Substitutions in a nanobody against a rosid beta-galactosidase

Target, a rosid beta-galactosidase or possibly one domain of it: MSQSPEVRLSCEHGWHIAAINFASFGTPEGKCGTFTPGNCHADMLTIVKKACIGQDGCSIPISAAKLGDPCPGVVKRFVVEALCSE

Starting nanobody: QVQLVETGGGLVQTGGSLRLSCKASGRTFSIFEMGWFRQAPGKERDFVAKINWRDGSTTYADSVKGRFTISRDNASNMVYLLMNNLKPEDTAVYYCAAASAVIVDAPLSEDYNYWGQGTQVTVSS

Folding the sequences together gives this model.
């Protein structure tokens, strides 16, 4: 079984992850800043927030997202949008 | 906001090399990924290469693997694209892009929220 890499977030030194604005494994639509879930959406928001909020960096293994595959046979991507703050 | 400025485009012969540079300025603390896209006349804007801002991992379009190298210098907020063995098919406007998101697999231009003005690369036969 092939393992995908991690989603890795990091802020500049002296900054931390203050918010996760979007987190999805599937076929998200729209643009950065206005992402919406598509017809294929594994909601990753809670997992990513738990790992990342308050940290200067974090990693989420993509294998965790693949266990909850919402649409087998569809090409999927993992997108996480975040905000760093001082 | 983030401002991105590309330099280094120009005219080069087939088989030649160019290095593009992109300087990021402004609120760069929000950047998680940077990359390069290109748009040939009459075509869609196509992915070329991207780099994770923190860990330096890179992804390339199949059409440029082995010929192009993306790199970064976080201290100067610079991203580079070294283009070797250039072909007429590489002729395009090259755009630097940055995202407040991390994308694994299949990056799309819509995933990037900051864009430079573009720099022309022309490869003559």
């Amino acid at each position: 079984m092939s393992q995908s890499p991690e989603v890795r977030l990091s802020c500049e030194h002296g900054w931390h992850i203050a918010a996760i604005n979007f987190a999805s494994f599937g076929t998200p639509e729209g643009k950065c800043g206005t992402f919406t879930p598509g017809n294929c959406h594994a909601d990753m928001l809670t997992i990513v927030k738990k790992a990342c909020i308050g940290q200067d960096g974090c990693s989420i293994p993509i294998s965790a997202a693949k266990l909850g595959d919402p649409c087998p046979g569809v090409v999927k991507r993992f997108v996480v949008e975040a905000l760093c703050s001082e | 906001q983030v401002q991105l400025v590309e330099t280094g485009g120009g005219l080069v012969q087939t088989g030649g090399s160019l290095r593009l540079s992109c300087k990021a300025s402004g609120r760069t603390f929000s950047i998680f990924e940077m990359g390069w896209f290109r748009q040939a006349p009459g075509k869609e804007r196509d992915f070329v290469a991207k780099i994770n801002w923190r860990d330096g991992s890179t992804t390339y379009a199949d059409s440029v693997k082995g010929r192009f190298t993306i790199s970064r210098d976080n201290a100067s907020n610079m991203v580079y694209l070294l283009m070797n063995n250039l072909k007429p098919e590489d002729t395009a406007v090259y755009y630097c892009a940055a995202a407040s998101a991390v994308i694994v697999d299949a990056p799309l231009s819509e995933d990037y929220n900051y864009w430079g003005q573009g720099t022309q690369v022309t490869v003559s036969s």

The site centres on the target strand from Phe78 to Cys84, whose backbone pairs with the binder's CDR3 loop. CDR3 also reaches target Lys31, Cys32 and Arg77, while CDR1 and CDR2 cover part of the stretch from target Arg8 to Trp15. Numbering is sequential along each chain rather than by an antibody scheme, and residues belong to the binder unless marked as target. Every structure and binding outcome here comes from computation rather than experiment.

The first mutant changes phenylalanine 29, against target Glu12 and Trp15, to serine, and valine 104, against target Val7, Ile62 and Phe78, to threonine. It is predicted to outbind the starting design and becomes the parent sequence. Ser29 retains target Trp15, and Thr104 adds a side-chain hydrogen bond to the backbone of target Phe78. That bond may explain the gain, although neither substitution is tested alone.

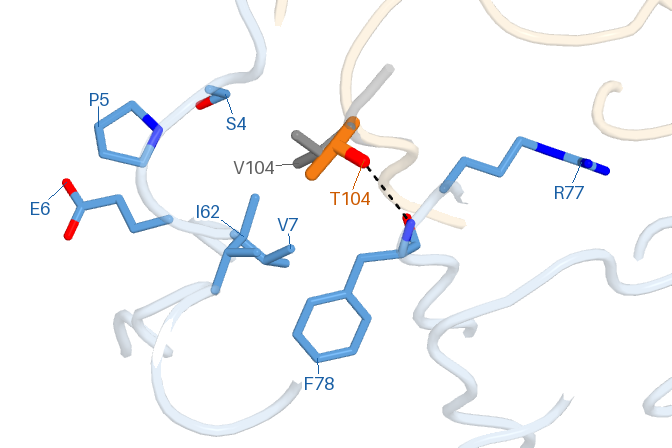
Valine 104 to threonine near target Ile62 and Phe78, with the old side chain gray, the new one orange and target residues blue. Throughout, dashed lines are the polar contacts of just the one model drawn; the text goes by what most predictions agree on, which may be fewer bonds.

Serine 29, touching target Trp15, changes to valine; aspartate 55, salt-bridged to target Arg8, to serine; and valine 102, against target Val7 and Leu9, to phenylalanine. This mutant is predicted to be a much weaker binder than the parent sequence. It cannot be placed reliably on the target, perhaps because a ring at 102 crowds the paired strands.

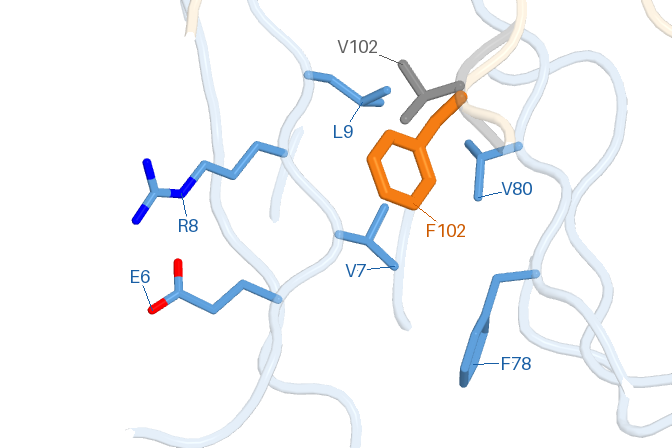
Valine 102 to phenylalanine near target Val7, Leu9 and Val80.

Threonine 104, bonded to target Phe78, changes to glutamine, while aspartate 105 and alanine 106, neither in lasting contact, change to histidine and tyrosine. These substitutions lower predicted affinity. His105 meets target Arg77, and the Gln104 side chain bonds to the target backbone at Ser4 instead of Phe78, possibly a poor exchange.

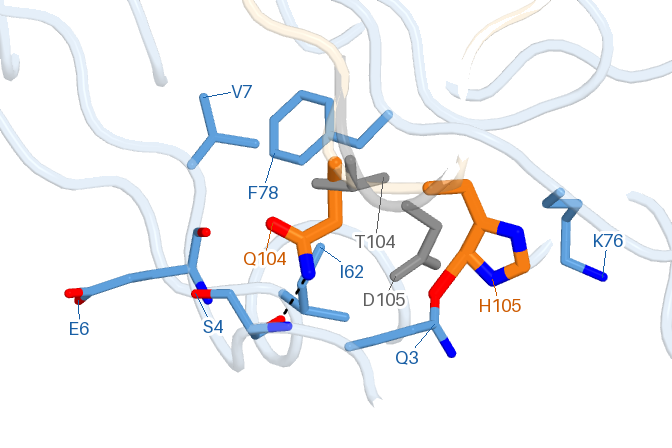
Threonine 104 to glutamine and aspartate 105 to histidine near target Ser4 and Phe78.

Alanine 101, against target Glu81, changes to leucine; the unengaged aspartate 105 to isoleucine; and leucine 108, against target Arg77, to asparagine. The mutant shows greatly reduced binding in the prediction. No dependable complex emerges, and leucine may be too large for position 101.

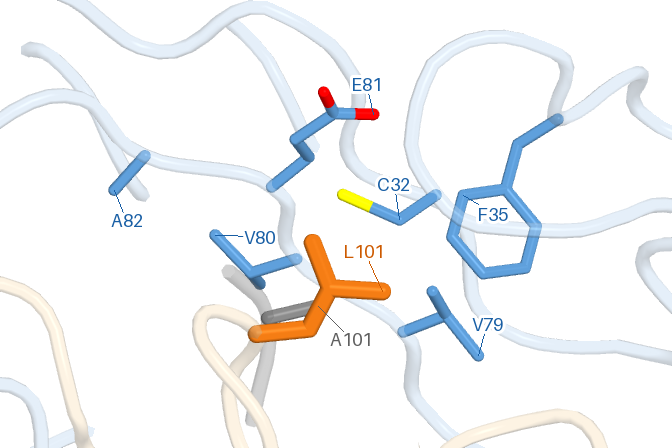
Alanine 101 to leucine near target Cys32, Phe35 and Glu81.

Threonine 104, bonded to target Phe78, changes to aspartate; glutamate 110, grazing target Gly30 to Cys32, to aspartate; and asparagine 113, against target Cys32, to glutamine. This binder is predicted to underperform the parent sequence. Asp110 and Gln113 both contact target Cys32. Asp104 loses the side-chain bond to target Phe78, a plausible cost, since a carboxylate cannot donate hydrogen bonds.

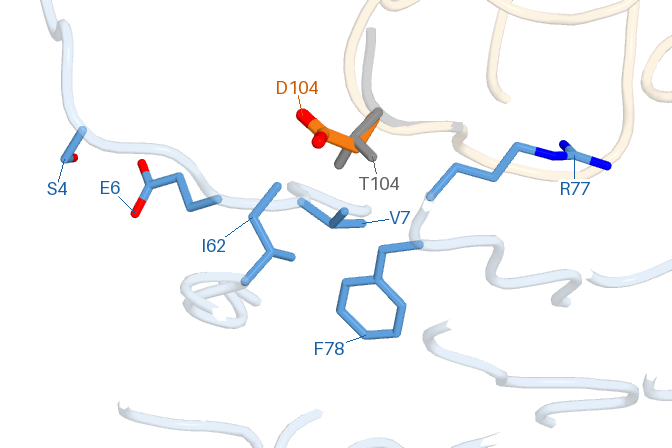
Threonine 104 to aspartate near target Ile62 and Phe78.

Phenylalanine 32, nestled among target Leu9, Ala82 and Cys84, changes to tyrosine, and isoleucine 103, against target Arg77 and Val79, to leucine. The mutant is by far the weaker predicted binder. Its placement is uncertain, but a hydroxyl may suit that nonpolar patch poorly, and leucine lacks the beta branch that favors strands.

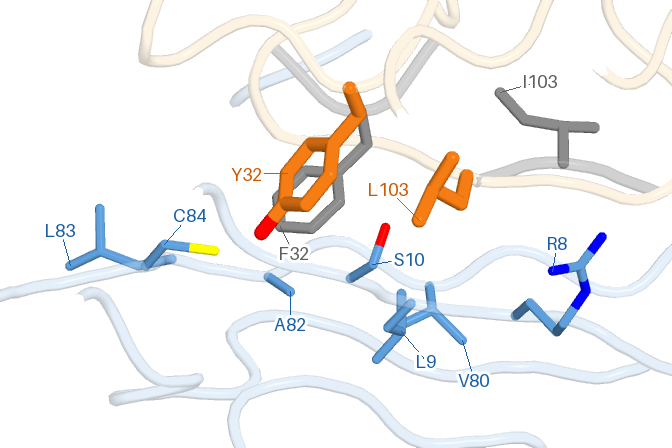
Phenylalanine 32 to tyrosine and isoleucine 103 to leucine, with target Leu9, Ala82 and Cys84.

Serine 29, touching target Trp15, changes to glycine, and serine 100, backbone-paired with target Ala82, to isoleucine. Introducing them lowers computed affinity. Ile100 keeps the pairing and meets target Cys32 and Glu81, while Gly29 loses target Trp15. Either that loss or a nonpolar group beside a carboxylate could be responsible.

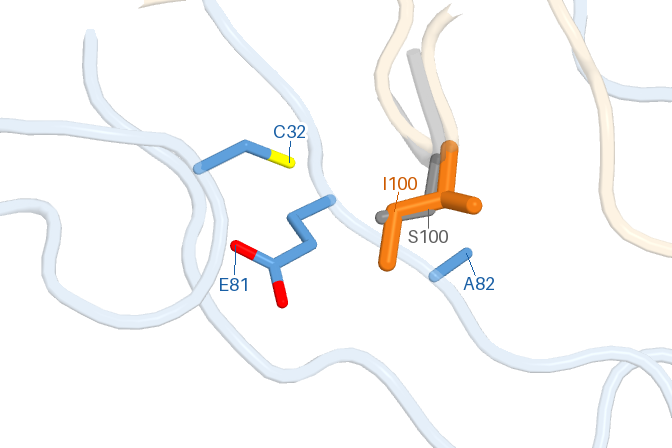
Serine 100 to isoleucine near target Cys32, Glu81 and Ala82.

Alanine 99, grazing target Cys32, changes to serine, and the unengaged aspartate 105 and alanine 106 to alanine and glutamate. The mutant shows improved predicted binding and becomes the parent sequence. Ala105 rests against target Arg77, Glu106 brushes it, and Glu110 regains a backbone bond to target Cys32. Moving the acid along by one position may help the loop settle.

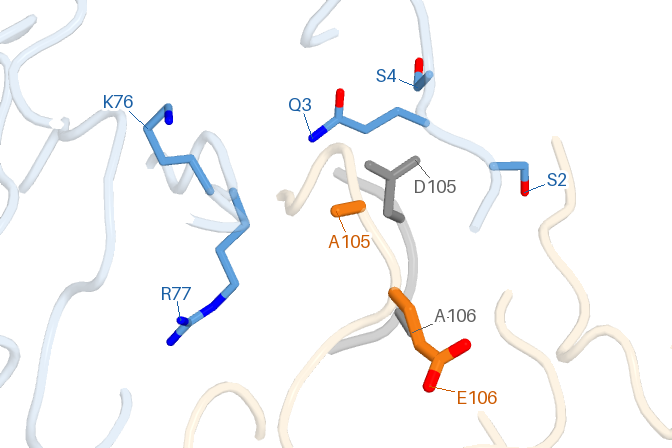
Aspartate 105 to alanine and alanine 106 to glutamate near target Lys76 and Arg77.

Aspartate 55, salt-bridged to target Arg8, changes to glycine, and glutamate 110, contacting target Lys31 and Cys32, to arginine. This binder is predicted to outbind the parent sequence by a wide margin and replaces it. Arg110 bonds to the backbone of target Gly30, Ser30 engages target Leu83 and Cys84, and Phe32 reaches target Ser10. These gains apparently outweigh the lost salt bridge and the like charge of target Arg77 near Arg110.

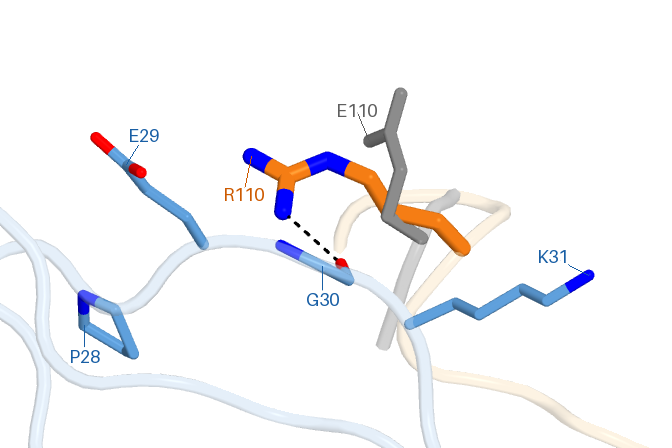
Glutamate 110 to arginine near target Glu29, Gly30 and Lys31.

Glycine 55, scarcely reaching target Arg8, changes to tyrosine, and isoleucine 103, against target Val79, to alanine. The mutant is modelled as a much weaker binder. The nanobody shifts, with Tyr55 on target Arg8 and Ser10, Ala103 paired with target Val80, and Ser30 losing its contacts. Isoleucine may have helped hold the strand in register.

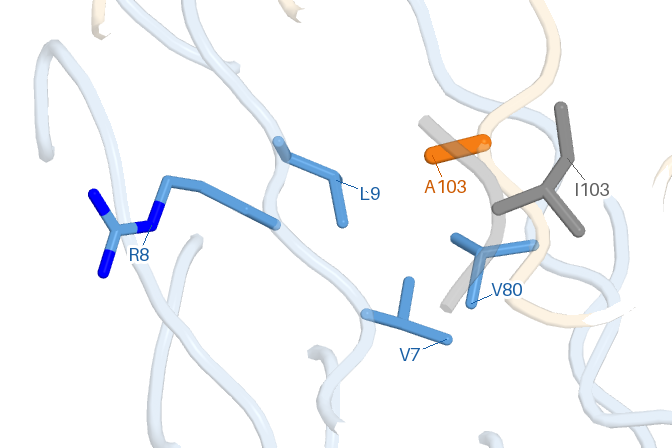
Isoleucine 103 to alanine near target Leu9 and Val80, with the old binder superimposed on the new pose.

Serine 30, contacting target Leu83 and Cys84, changes to tryptophan, and alanine 101, against target Glu81, to phenylalanine. Together they sharply lower predicted affinity. No trustworthy arrangement is found, which again suggests limited room at 101, though Trp30 could also interfere.

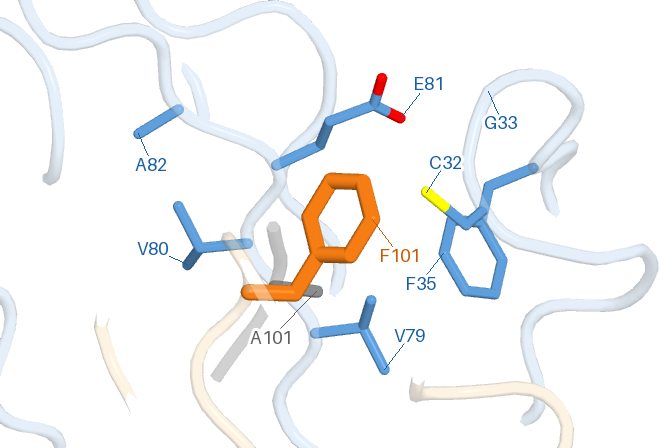
Alanine 101 to phenylalanine near target Phe35, Val79 and Glu81.

Arginine 54, lying along target Ser10 to Glu12, changes to histidine, and arginine 110, bonded to target Gly30, to tyrosine. The mutant shows much reduced computed binding. Both new residues still touch the target, but the hydrogen bonds to the target backbone at Ser10 and Gly30 disappear, as do the contacts of binder Ser30. The arginines' long reach probably matters.

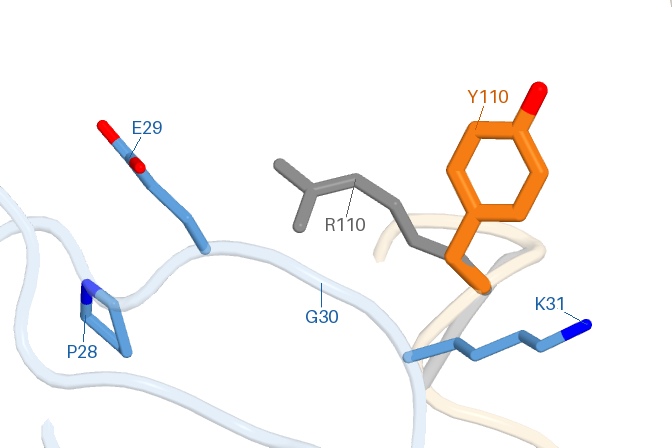
Arginine 110 to tyrosine near target Gly30 and Lys31.

Phenylalanine 32, against target Leu9, Ser10, Ala82 and Cys84, changes to isoleucine, and aspartate 111, salt-bridged to target Arg77, to proline. This binder is predicted to fall far short of the parent sequence. Its position is unresolved, and losing either the ring or the charge could account for the result.

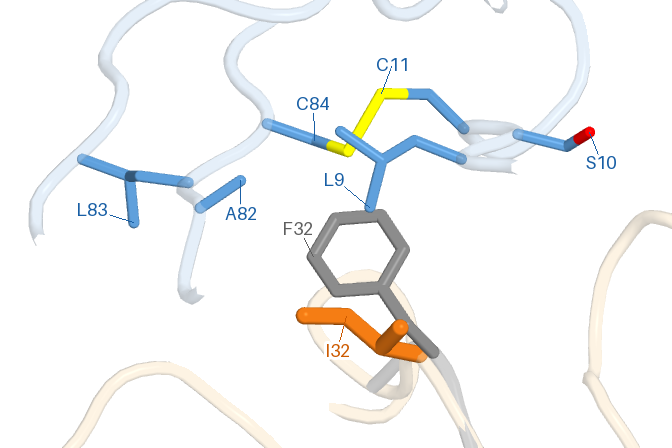
Phenylalanine 32 to isoleucine near target Leu9, Ala82 and Cys84, with the mutant superimposed on the parent's pose.

Valine 102, against target Val7 and Leu9, changes to threonine, and threonine 104, bonded to target Phe78, to asparagine. The mutant is predicted to bind about as well as the parent sequence, which is retained. Thr102, similar to valine in shape, keeps target Leu9 and the pairing with target Val80. Asn104 bonds to the target backbone at both Ser4 and Phe78, so its amide seems able to replace the hydroxyl.

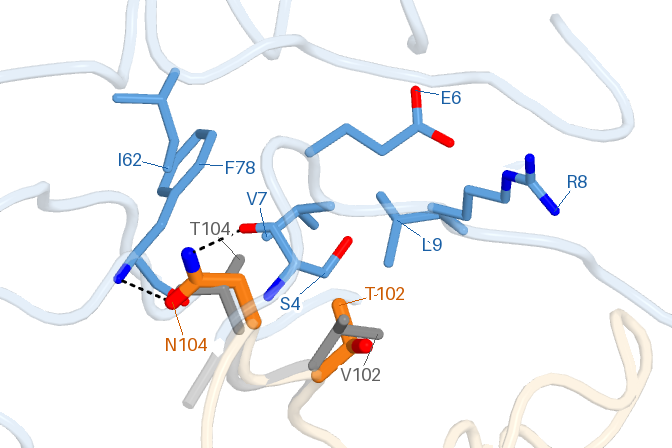
Threonine 104 to asparagine and valine 102 to threonine near target Ser4, Leu9 and Phe78.

Serine 100, threonine 104 and arginine 110, bonded to target Glu81, Phe78 and Gly30, change respectively to threonine, valine and glutamate. These substitutions lower expected affinity. Thr100 preserves its bonds, whereas Val104 and Glu110 give up their side-chain bonds, making these two reversions the likelier cause.

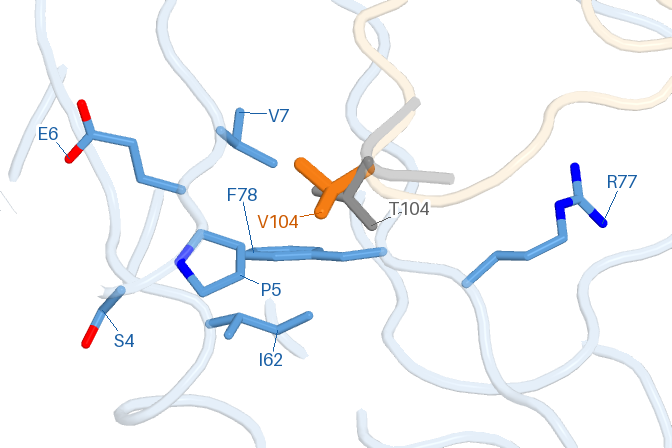
Threonine 104 to valine near target Pro5, Val7 and Phe78.

Threonine 104, bonded to target Phe78, changes to arginine; arginine 110, bonded to target Gly30, to glutamine; and asparagine 113, against target Cys32, to valine. The mutant shows greatly reduced predicted binding. Gln110 and Val113 keep those contacts, but Arg104 lies against target Ile62 without the side-chain bond, and Ser30 disengages. The long, charged residue at 104 may be the main burden.

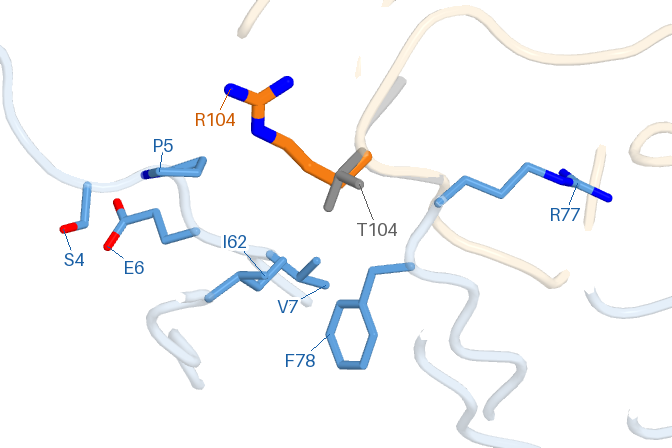
Threonine 104 to arginine near target Ile62, Arg77 and Phe78.

The best design, predicted to bind far better than the start, carries Ser29, Gly55, Ser99, Thr104, Ala105, Glu106 and Arg110: QVQLVETGGGLVQTGGSLRLSCKASGRTSSIFEMGWFRQAPGKERDFVAKINWRGGSTTYADSVKGRFTISRDNASNMVYLLMNNLKPEDTAVYYCAASSAVITAEPLSRDYNYWGQGTQVTVSS

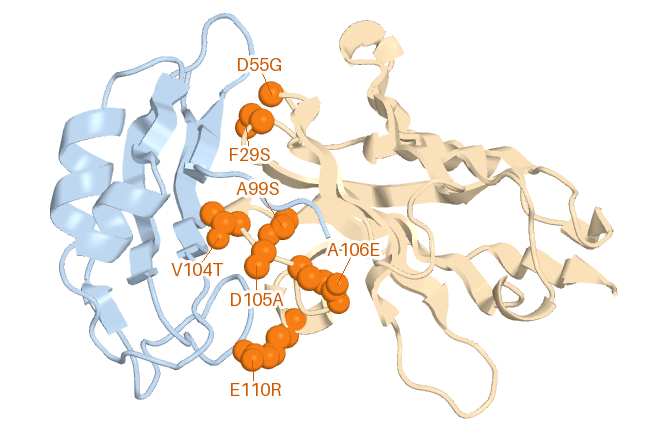
The final complex, with the target pale blue, the binder pale orange and side chains that differ from the start as orange spheres.

The predictions favor a CDR3 whose backbone at 100, 102 and 104 pairs with target Ala82, Val80 and Phe78. Because substitutions always come in groups, individual preferences remain inferences: a small polar residue at 100, alanine at 101, compact valine or threonine at 102, isoleucine at 103, and threonine or asparagine at 104 to bond with the target backbone. Around that strand, they favor Phe32 on the nonpolar patch, Ser30, Arg54 and Arg110 bonding to target backbone, and Asp111 opposite target Arg77. They disfavor mutants with bulk at 30, 101 or 102, charge at 104, or a replacement for Phe32 or Ile103.